Designing a minibinder against ribosomal protein S12

The target was the metazoan 40S ribosomal protein S12: MAEEGIAAGGVMDVNTALQEVLKTALIHDGLARGIREAAKALDKRQAHLCVLASNCDEPMYVKLVEALCAEHQINVDDNKKLGEWVGLCKIDREGKPRKVVGCSCVVVKDYGKESQAKDVIEEYFKCKK

The starting binder had 63 residues: SEPRMMIRAMRLILRLREALENPGSSDEERRRILRRIFRVLRASENPEFVRFFSRMLMEVINQ

Here is the predicted structure of the unmutated complex.
């Protein structure tokens, strides 16, 4: 197996890469935010990446997302951070988020453009198999 | 299996939402979809499944 991870993951960790991927996808209108939009995208096979907040206290929500998402799922630990990353917040003059609304599930339908962050995410899934 | 039942329930609820949003959809079609949703709910032996998907169903009906 010649695809062993090289420094790409070591230079940019998966959490940082995820934030950049979500930001880029948001700018290009490539996100489905929330379970109903995410489920629609997953059912139509439009999803490239599924993100689930692990602090969700509804086991059936988690099981549904896992059942809908056959592959390419990343968990994050906080639905407020996920909401912040996908633009469910106001940004102040200094660039800091305010009034964050939590979001437990997000699907990327379109990454928007190529990036180091996208490459890190794709490498993560190759190694996870 | 429960994963297949969850996917089926979710798909039916999404179809109901589409039908409710389509003015050309008949009341018979909407009732047929709703009956299939309740059939899935009655088939489940998991109270959490029933509670979760019933809540999702009510959210769709009320929007």
């Amino acid at each position: 197996m010649a695809e062993e991870g090289i420094a790409a993951g070591g230079v940019m960790d998966v959490n940082t890469a995820l934030q950049e991927v979500l930001k880029t996808a948001l700018i290009h209108d490539g996100l489905a935010r929330g379970i109903r939009e995410a489920a629609k995208a997953l059912d139509k096979r439009q999803a490239h990446l599924c993100v689930l907040a692990s602090n969700c206290d509804e086991p059936m929500y988690v099981k549904l997302v896992e059942a809908l998402c056959a592959e390419h799922q990343i968990n994050v630990d906080d639905n407020k951070k996920l909401g912040e990353w996908v633009g469910l917040c106001k940004i102040d003059r200094e660039g800091k988020p305010r009034k964050v609304v939590g979001c437990s599930c997000v699907v990327v339908k379109d990454y928007g453009k190529e990036s180091q962050a996208k490459d890190v995410i794709e490498e993560y899934f190759k190694c996870k198999k | 299996s429960e994963p297949r039942m969850m996917i089926r329930a979710m798909r039916l609820i999404l179809r109901l939402r589409e039908a409710l949003e389509n003015p050309g959809s008949s009341d018979e079609e909407r009732r047929r979809i709703l009956r299939r949703i309740f059939r899935v709910l009655r088939a489940s032996e998991n109270p959490e499944f029933v509670r979760f998907f019933s809540r999702m169903l009510m959210e769709v009906i009320n929007q």

The binder's first and third helices faced a largely helical site. There the target offered nonpolar side chains, including Met60, Tyr61, Leu64 and Leu68, along with basic Arg36 and Lys40 and acidic Asp43 and Glu58. All structures and outcomes here were computed predictions, with no experiment behind them. Each variant carried swaps in the binder and was compared with the incumbent, the best design up to that point.

The first variant changed Phe52 to Ala, removing a third-helix ring that lay against the target's Met60, Tyr61 and Leu64. As I read the prediction, this was a large loss for binding. No reliable complex emerged, perhaps because a methyl group left too much space unfilled.

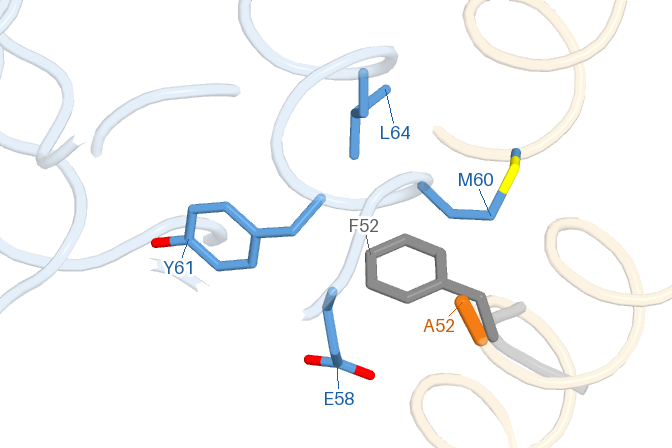
Phe52 to Ala, overlaid on the earlier pose near the target's Met60, Tyr61 and Leu64, with the old side chain gray, the new one orange and target residues blue. In every panel, a dashed line is a polar contact in that particular model; the text goes by what most predictions agree on, which may be fewer bonds.

Next came Arg11 to Lys, Arg17 to Lys, Asn46 to Gln and Arg55 to Tyr. The arginines had formed salt bridges with the target's Asp43, Glu37 and Glu58 respectively, while Asn46, in a loop, grazed its Met60. Predicted association was strongly disfavored relative to the incumbent. The binder could not be placed with confidence, and no single swap could be blamed.

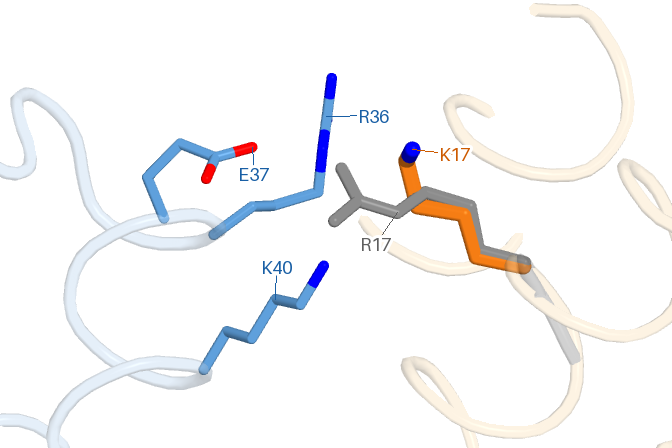
Arg17 to Lys, overlaid on the earlier pose near the target's Arg36, Glu37 and Lys40.

Leu14 to Met altered a first-helix residue resting on the target's Ala39 and Lys40. This variant was predicted to bind worse. Met14 met the target's Arg36 instead, the binder's Met10 shifted its contacts, and its Arg17 lost the bridge to the target's Glu37. The flexible chain seemed to unsettle its neighbors in this setting.

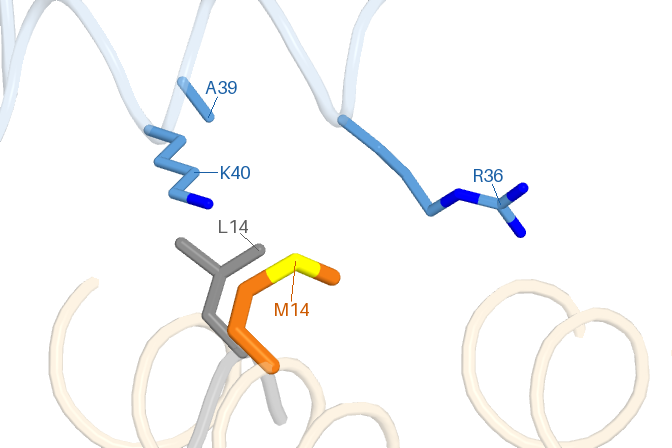
Leu14 to Met, with the target's Arg36, Ala39 and Lys40.

Arg17 to Lys and Asn46 to Gln returned, now with Phe53 to Gln and Glu59 to Leu. In the third helix, Phe53 had touched the target's Leu64 and Glu59 had paired with its Arg36. To my eye, the modelled result was a heavy loss for binding. No dependable pose remained; giving up both a nonpolar contact and a charge pair may have contributed.

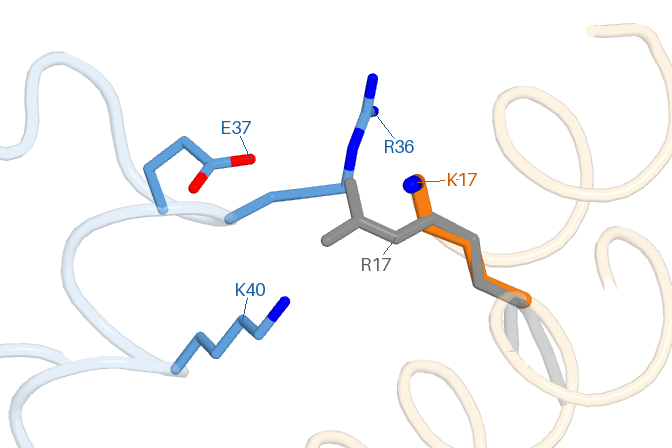
Arg17 to Lys, overlaid on the earlier pose beside the target's Arg36, Glu37 and Lys40.

Glu48 to Met replaced a third-helix acid lying against the target's Met60. Computed association was far less favorable than the incumbent's. The binder's placement became uncertain, which the contacts did not explain.

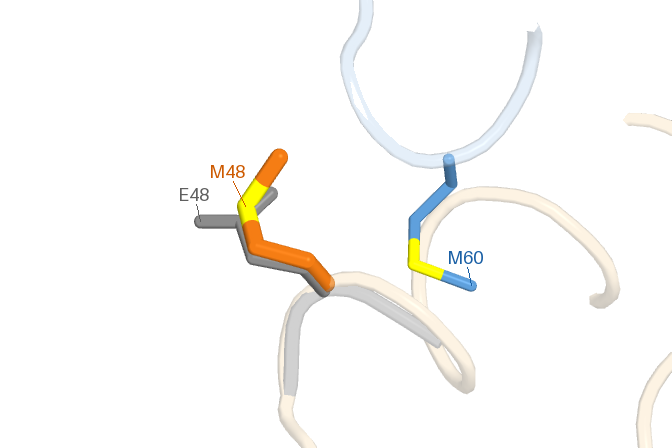
Glu48 to Met, overlaid on the earlier pose beside the target's Met60.

Phe53 to Tyr added a hydroxyl to the ring touching the target's Leu64. The variant was expected to bind much worse. It yielded no trustworthy pose, possibly because a polar group is costly to bury in nonpolar surroundings.

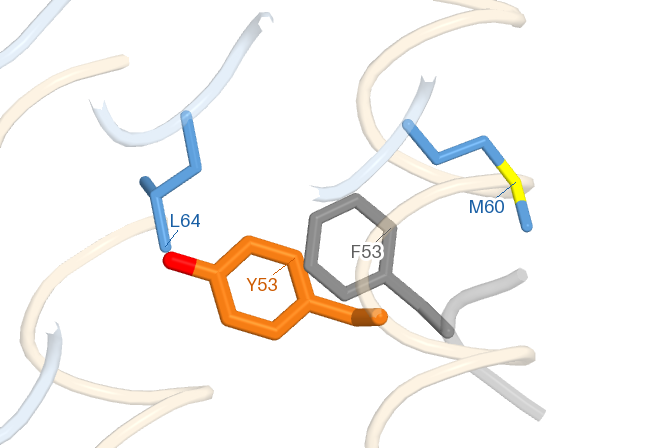
Phe53 to Tyr, with the target's Met60 and Leu64.

Another variant combined Ile7 to Leu, Phe53 to Tyr, Glu59 to Leu and Val60 to Ala. Ile7, in the first helix, had contacted the target's Ala67 and Leu68, Phe53 its Leu64, and Glu59 and, faintly, Val60 its Arg36. I took the prediction as a large loss for binding. Again no pose was convincing, unsurprisingly, since Tyr53 alone had done the same.

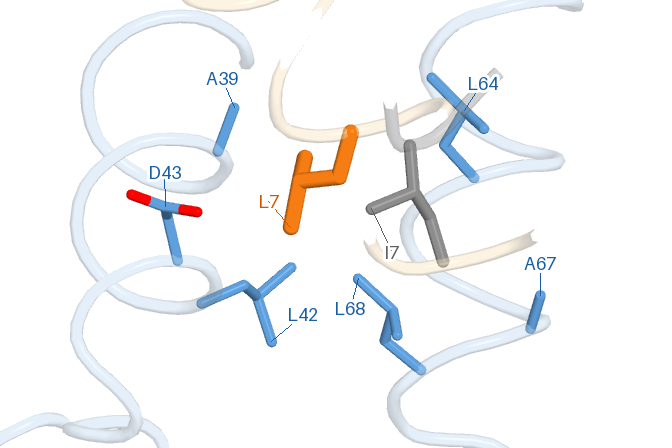
Ile7 to Leu, with target residues including Leu64, Ala67 and Leu68.

Ile7 to Leu was then tried alone, moving the branch point of the side chain against the target's Ala67 and Leu68. Modelled association fell far below the incumbent's. No reliable complex formed, and since the two residues are isomers, shape probably mattered here beyond hydrophobicity.

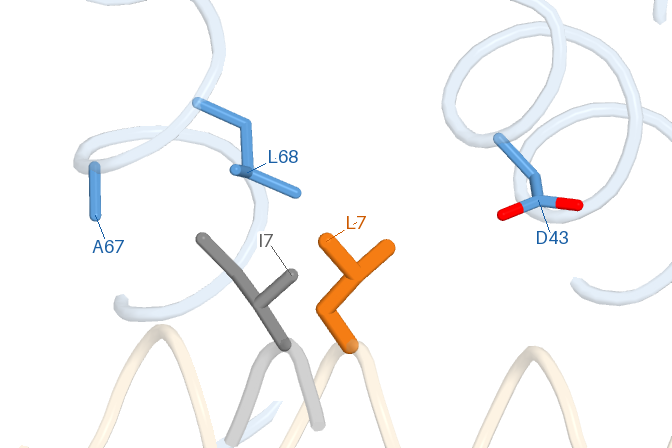
Ile7 to Leu, with the target's Asp43, Ala67 and Leu68.

Met56 to Leu changed a third-helix residue that only brushed the target's Ile35 and Leu64. This variant was predicted to bind better and became the incumbent. Leu56 kept just the light touch on the target's Ile35, so the contacts did not account for the gain.

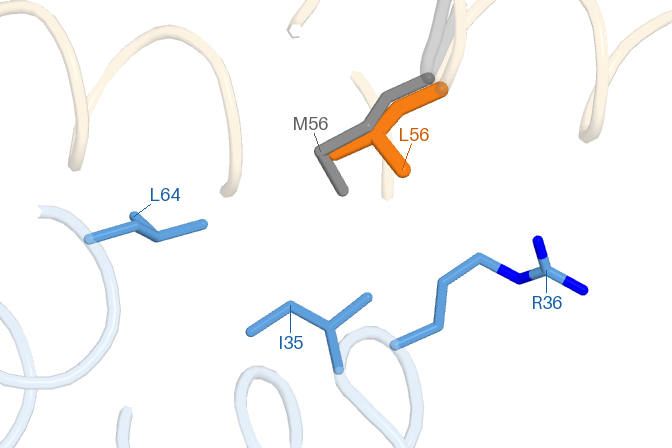
Met56 to Leu, with the target's Ile35, Arg36 and Leu64.

Arg17 to Met removed a first-helix positive charge that sat close to the target's likewise positive Arg36. By my reading, it was a large predicted loss for binding. Met17 hardly reached that arginine, the pose shifted, and the binder's Met6 came away from the target's Lys63 and Leu64. Removing the repulsion was apparently not enough.

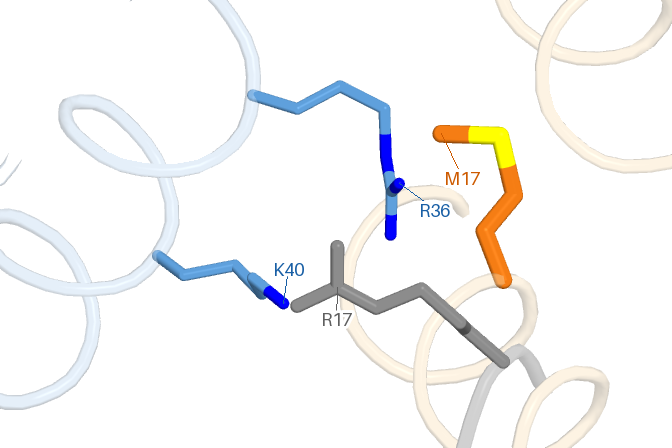
Arg17 to Met, with the target's Arg36 and Lys40.

Arg17 to Glu reversed that same charge beside the target's Arg36. Predicted association was favored over the incumbent, and the swap was kept. Glu17 formed salt bridges with the target's Arg36 and Lys40, while the binder's Val60 and Gln63 also engaged that arginine. Turning repulsion into attraction likely supplied what methionine could not.

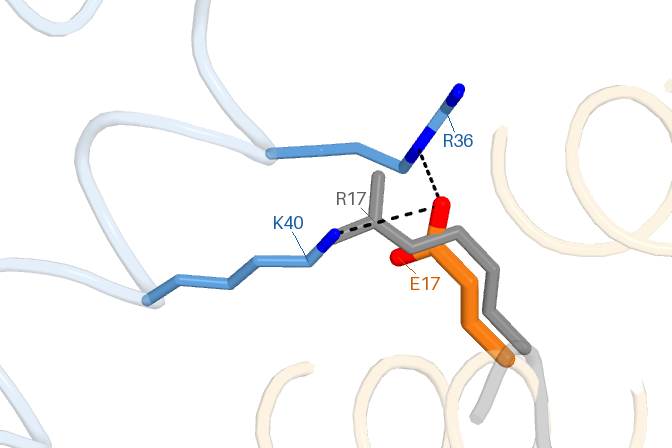
Arg17 to Glu, with the target's Arg36 and Lys40.

Pro3 to Leu, Glu17 to Gln, Glu48 to Asp and Glu59 to Lys came together. Pro3 had skimmed the target's Ala67, Glu48 had rested on its Met60, and Glu17 and Glu59 had both paired with its Arg36. The variant was computed to bind far worse. Leu3 sat more firmly on the target's Ala67 and Asp48 drew back from its Met60, while Gln17 offered its Arg36 only a hydrogen bond and Lys59 scarcely touched it. The lost salt bridges were a plausible cause, though not an isolated one.

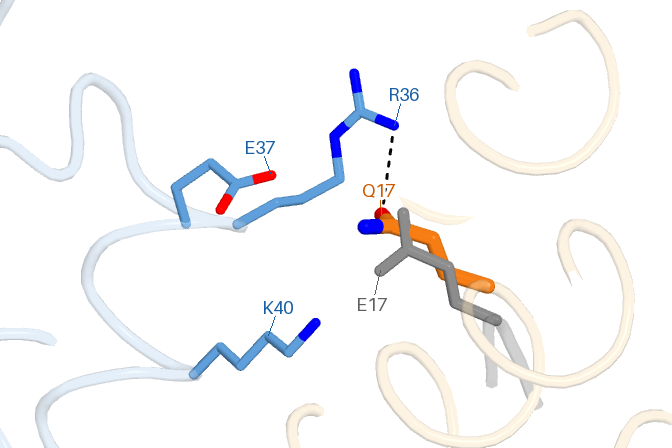
Glu17 to Gln, with the target's Arg36, Glu37 and Lys40.

Leu14 to Met was revisited, with the leucine now against the target's Arg36, Ala39 and Lys40. I saw this prediction as a non-event for binding, and Leu14 stayed. Met14 traded the target's Arg36 for its Asp43, suggesting that the swap's earlier cost had depended on the surrounding residues.

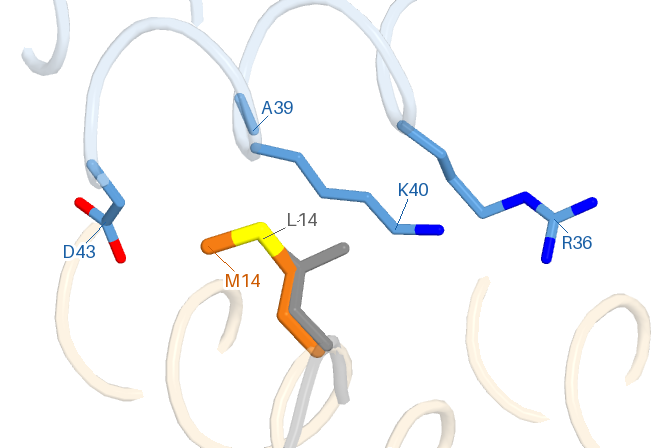
Leu14 to Met, with the target's Arg36, Ala39, Lys40 and Asp43.

Glu48 to Met was also repeated, with the acid still against the target's Met60. Modelled association was on par with the incumbent, which remained in place. Met48 touched the target's Pro59 as well as its Met60. The improved interface may have tolerated a swap that the starting one could not.

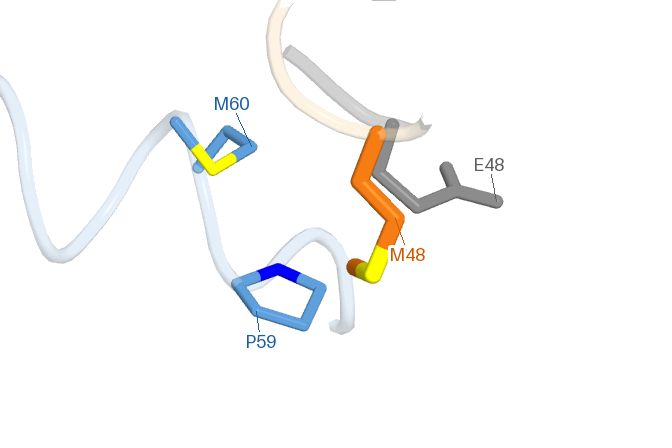
Glu48 to Met, with the target's Pro59 and Met60.

Met6 to Ser, Ile7 to Glu, Leu14 to Phe and Glu59 to Arg followed. Met6 had lain against the target's Met60, Lys63 and Leu64, Ile7 against its Ala67, Leu68 and Glu71, and Leu14 and Glu59 at its Arg36. This variant was expected to bind much worse. It had no credible pose; polar groups on the nonpolar face and a positive charge near the target's Arg36 were both suspects.

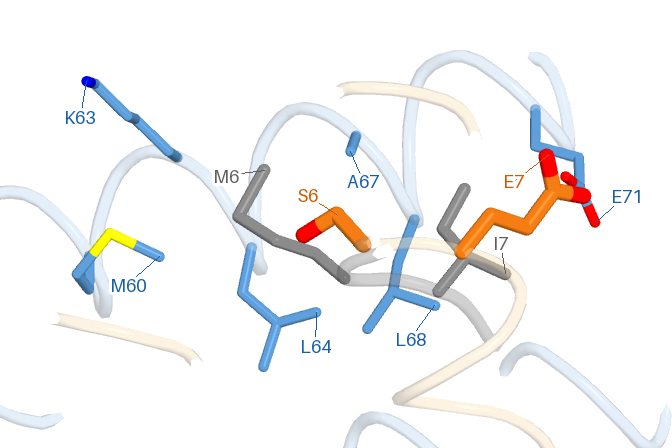
Met6 to Ser and Ile7 to Glu, overlaid on the earlier pose near the target's Met60, Lys63, Leu64, Ala67, Leu68 and Glu71.

Phe52 to Trp enlarged the ring nestled among the target's Glu58, Met60, Tyr61 and Leu64. In my view, the computed result was a large loss for binding. Trp52 held only the target's Met60 and Tyr61, and the binder's Glu17 lost its bridge to the target's Lys40. The bulkier ring probably pushed the binder out of position.

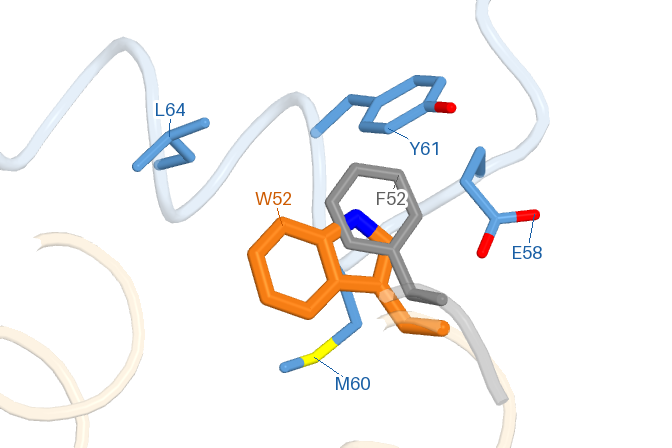
Phe52 to Trp, with the target's Glu58, Met60, Tyr61 and Leu64.

Met6 to Leu, Glu48 to Met, Phe52 to Ala and Leu56 to Met were then combined. Met6, Glu48 and Phe52 had all contacted the target's Met60, while Leu56 just reached its Ile35. Predicted association was favored over the incumbent, and all four swaps were carried forward. Leu6 kept the old contacts and Met48 lay on the target's Pro59. The backbone at Ala52 and Met56 hydrogen-bonded to the target's Tyr61, Met56 also settled against its Ile35 and Arg36, and the binder's Arg51 paired with its Glu58. Alanine may have let the third helix sit closer, but it had been costly alone in the starting design, so the credit belonged to the combination.

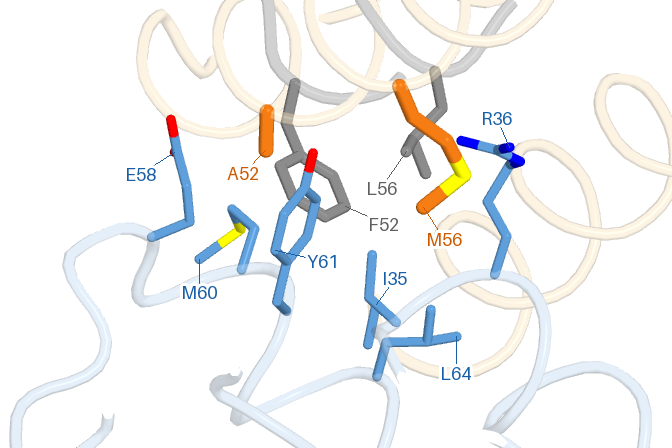
Phe52 to Ala and Leu56 to Met, with target residues including Ile35, Arg36, Glu58 and Tyr61.

Arg55 to Lys changed a third-helix residue bridging to Asp57 and Glu58 in a target loop. The variant was predicted to bind about as well, and Arg55 stayed. Lys55 kept both bridges and touched the target's Tyr61, so positive charge seemed to matter more than which residue supplied it.

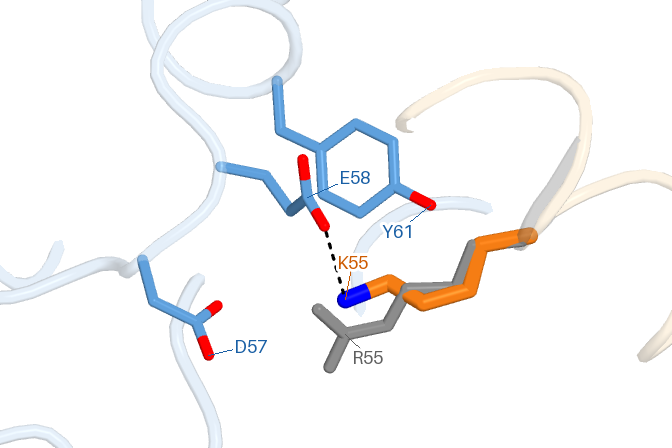
Arg55 to Lys, with the target's Asp57, Glu58 and Tyr61.

The best design overall had a confidently modelled interface and was predicted to bind far better than the start. Its net swaps were Met6 to Leu, Arg17 to Glu, Glu48 to Met and Phe52 to Ala, with Met56 restored: SEPRMLIRAMRLILRLEEALENPGSSDEERRRILRRIFRVLRASENPMFVRAFSRMLMEVINQ

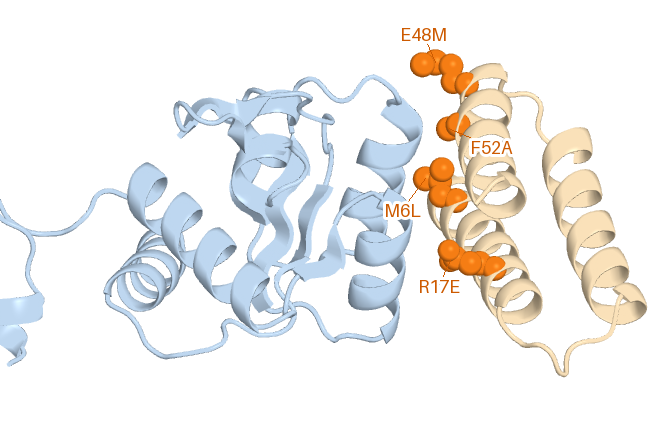
The whole final complex, with the target pale blue, the binder pale orange and side chains that differ from the start as orange spheres.

For this target, the predictions favored a nonpolar center bordered by complementary charges. The binder's Leu6, Ile7, Met10, Phe49 and Phe53 covered the target's Met60, Leu64 and Leu68, while its Leu14 lay against the target's Arg36 and Lys40. Acids at binder positions 17 and 59 suited the target's Arg36, and basic residues at 11, 51 and 55 suited its Asp43, Asp57 and Glu58. A small residue at binder position 52 was favored only in company with Leu6, Met48 and Met56, where the backbone could hydrogen-bond to the target's Tyr61. The predictions argued against leucine at binder position 7, a positive or neutral replacement for Glu17, tryptophan at 52 and polar groups at 53, with the caution that a swap's effect could change with the rest of the interface.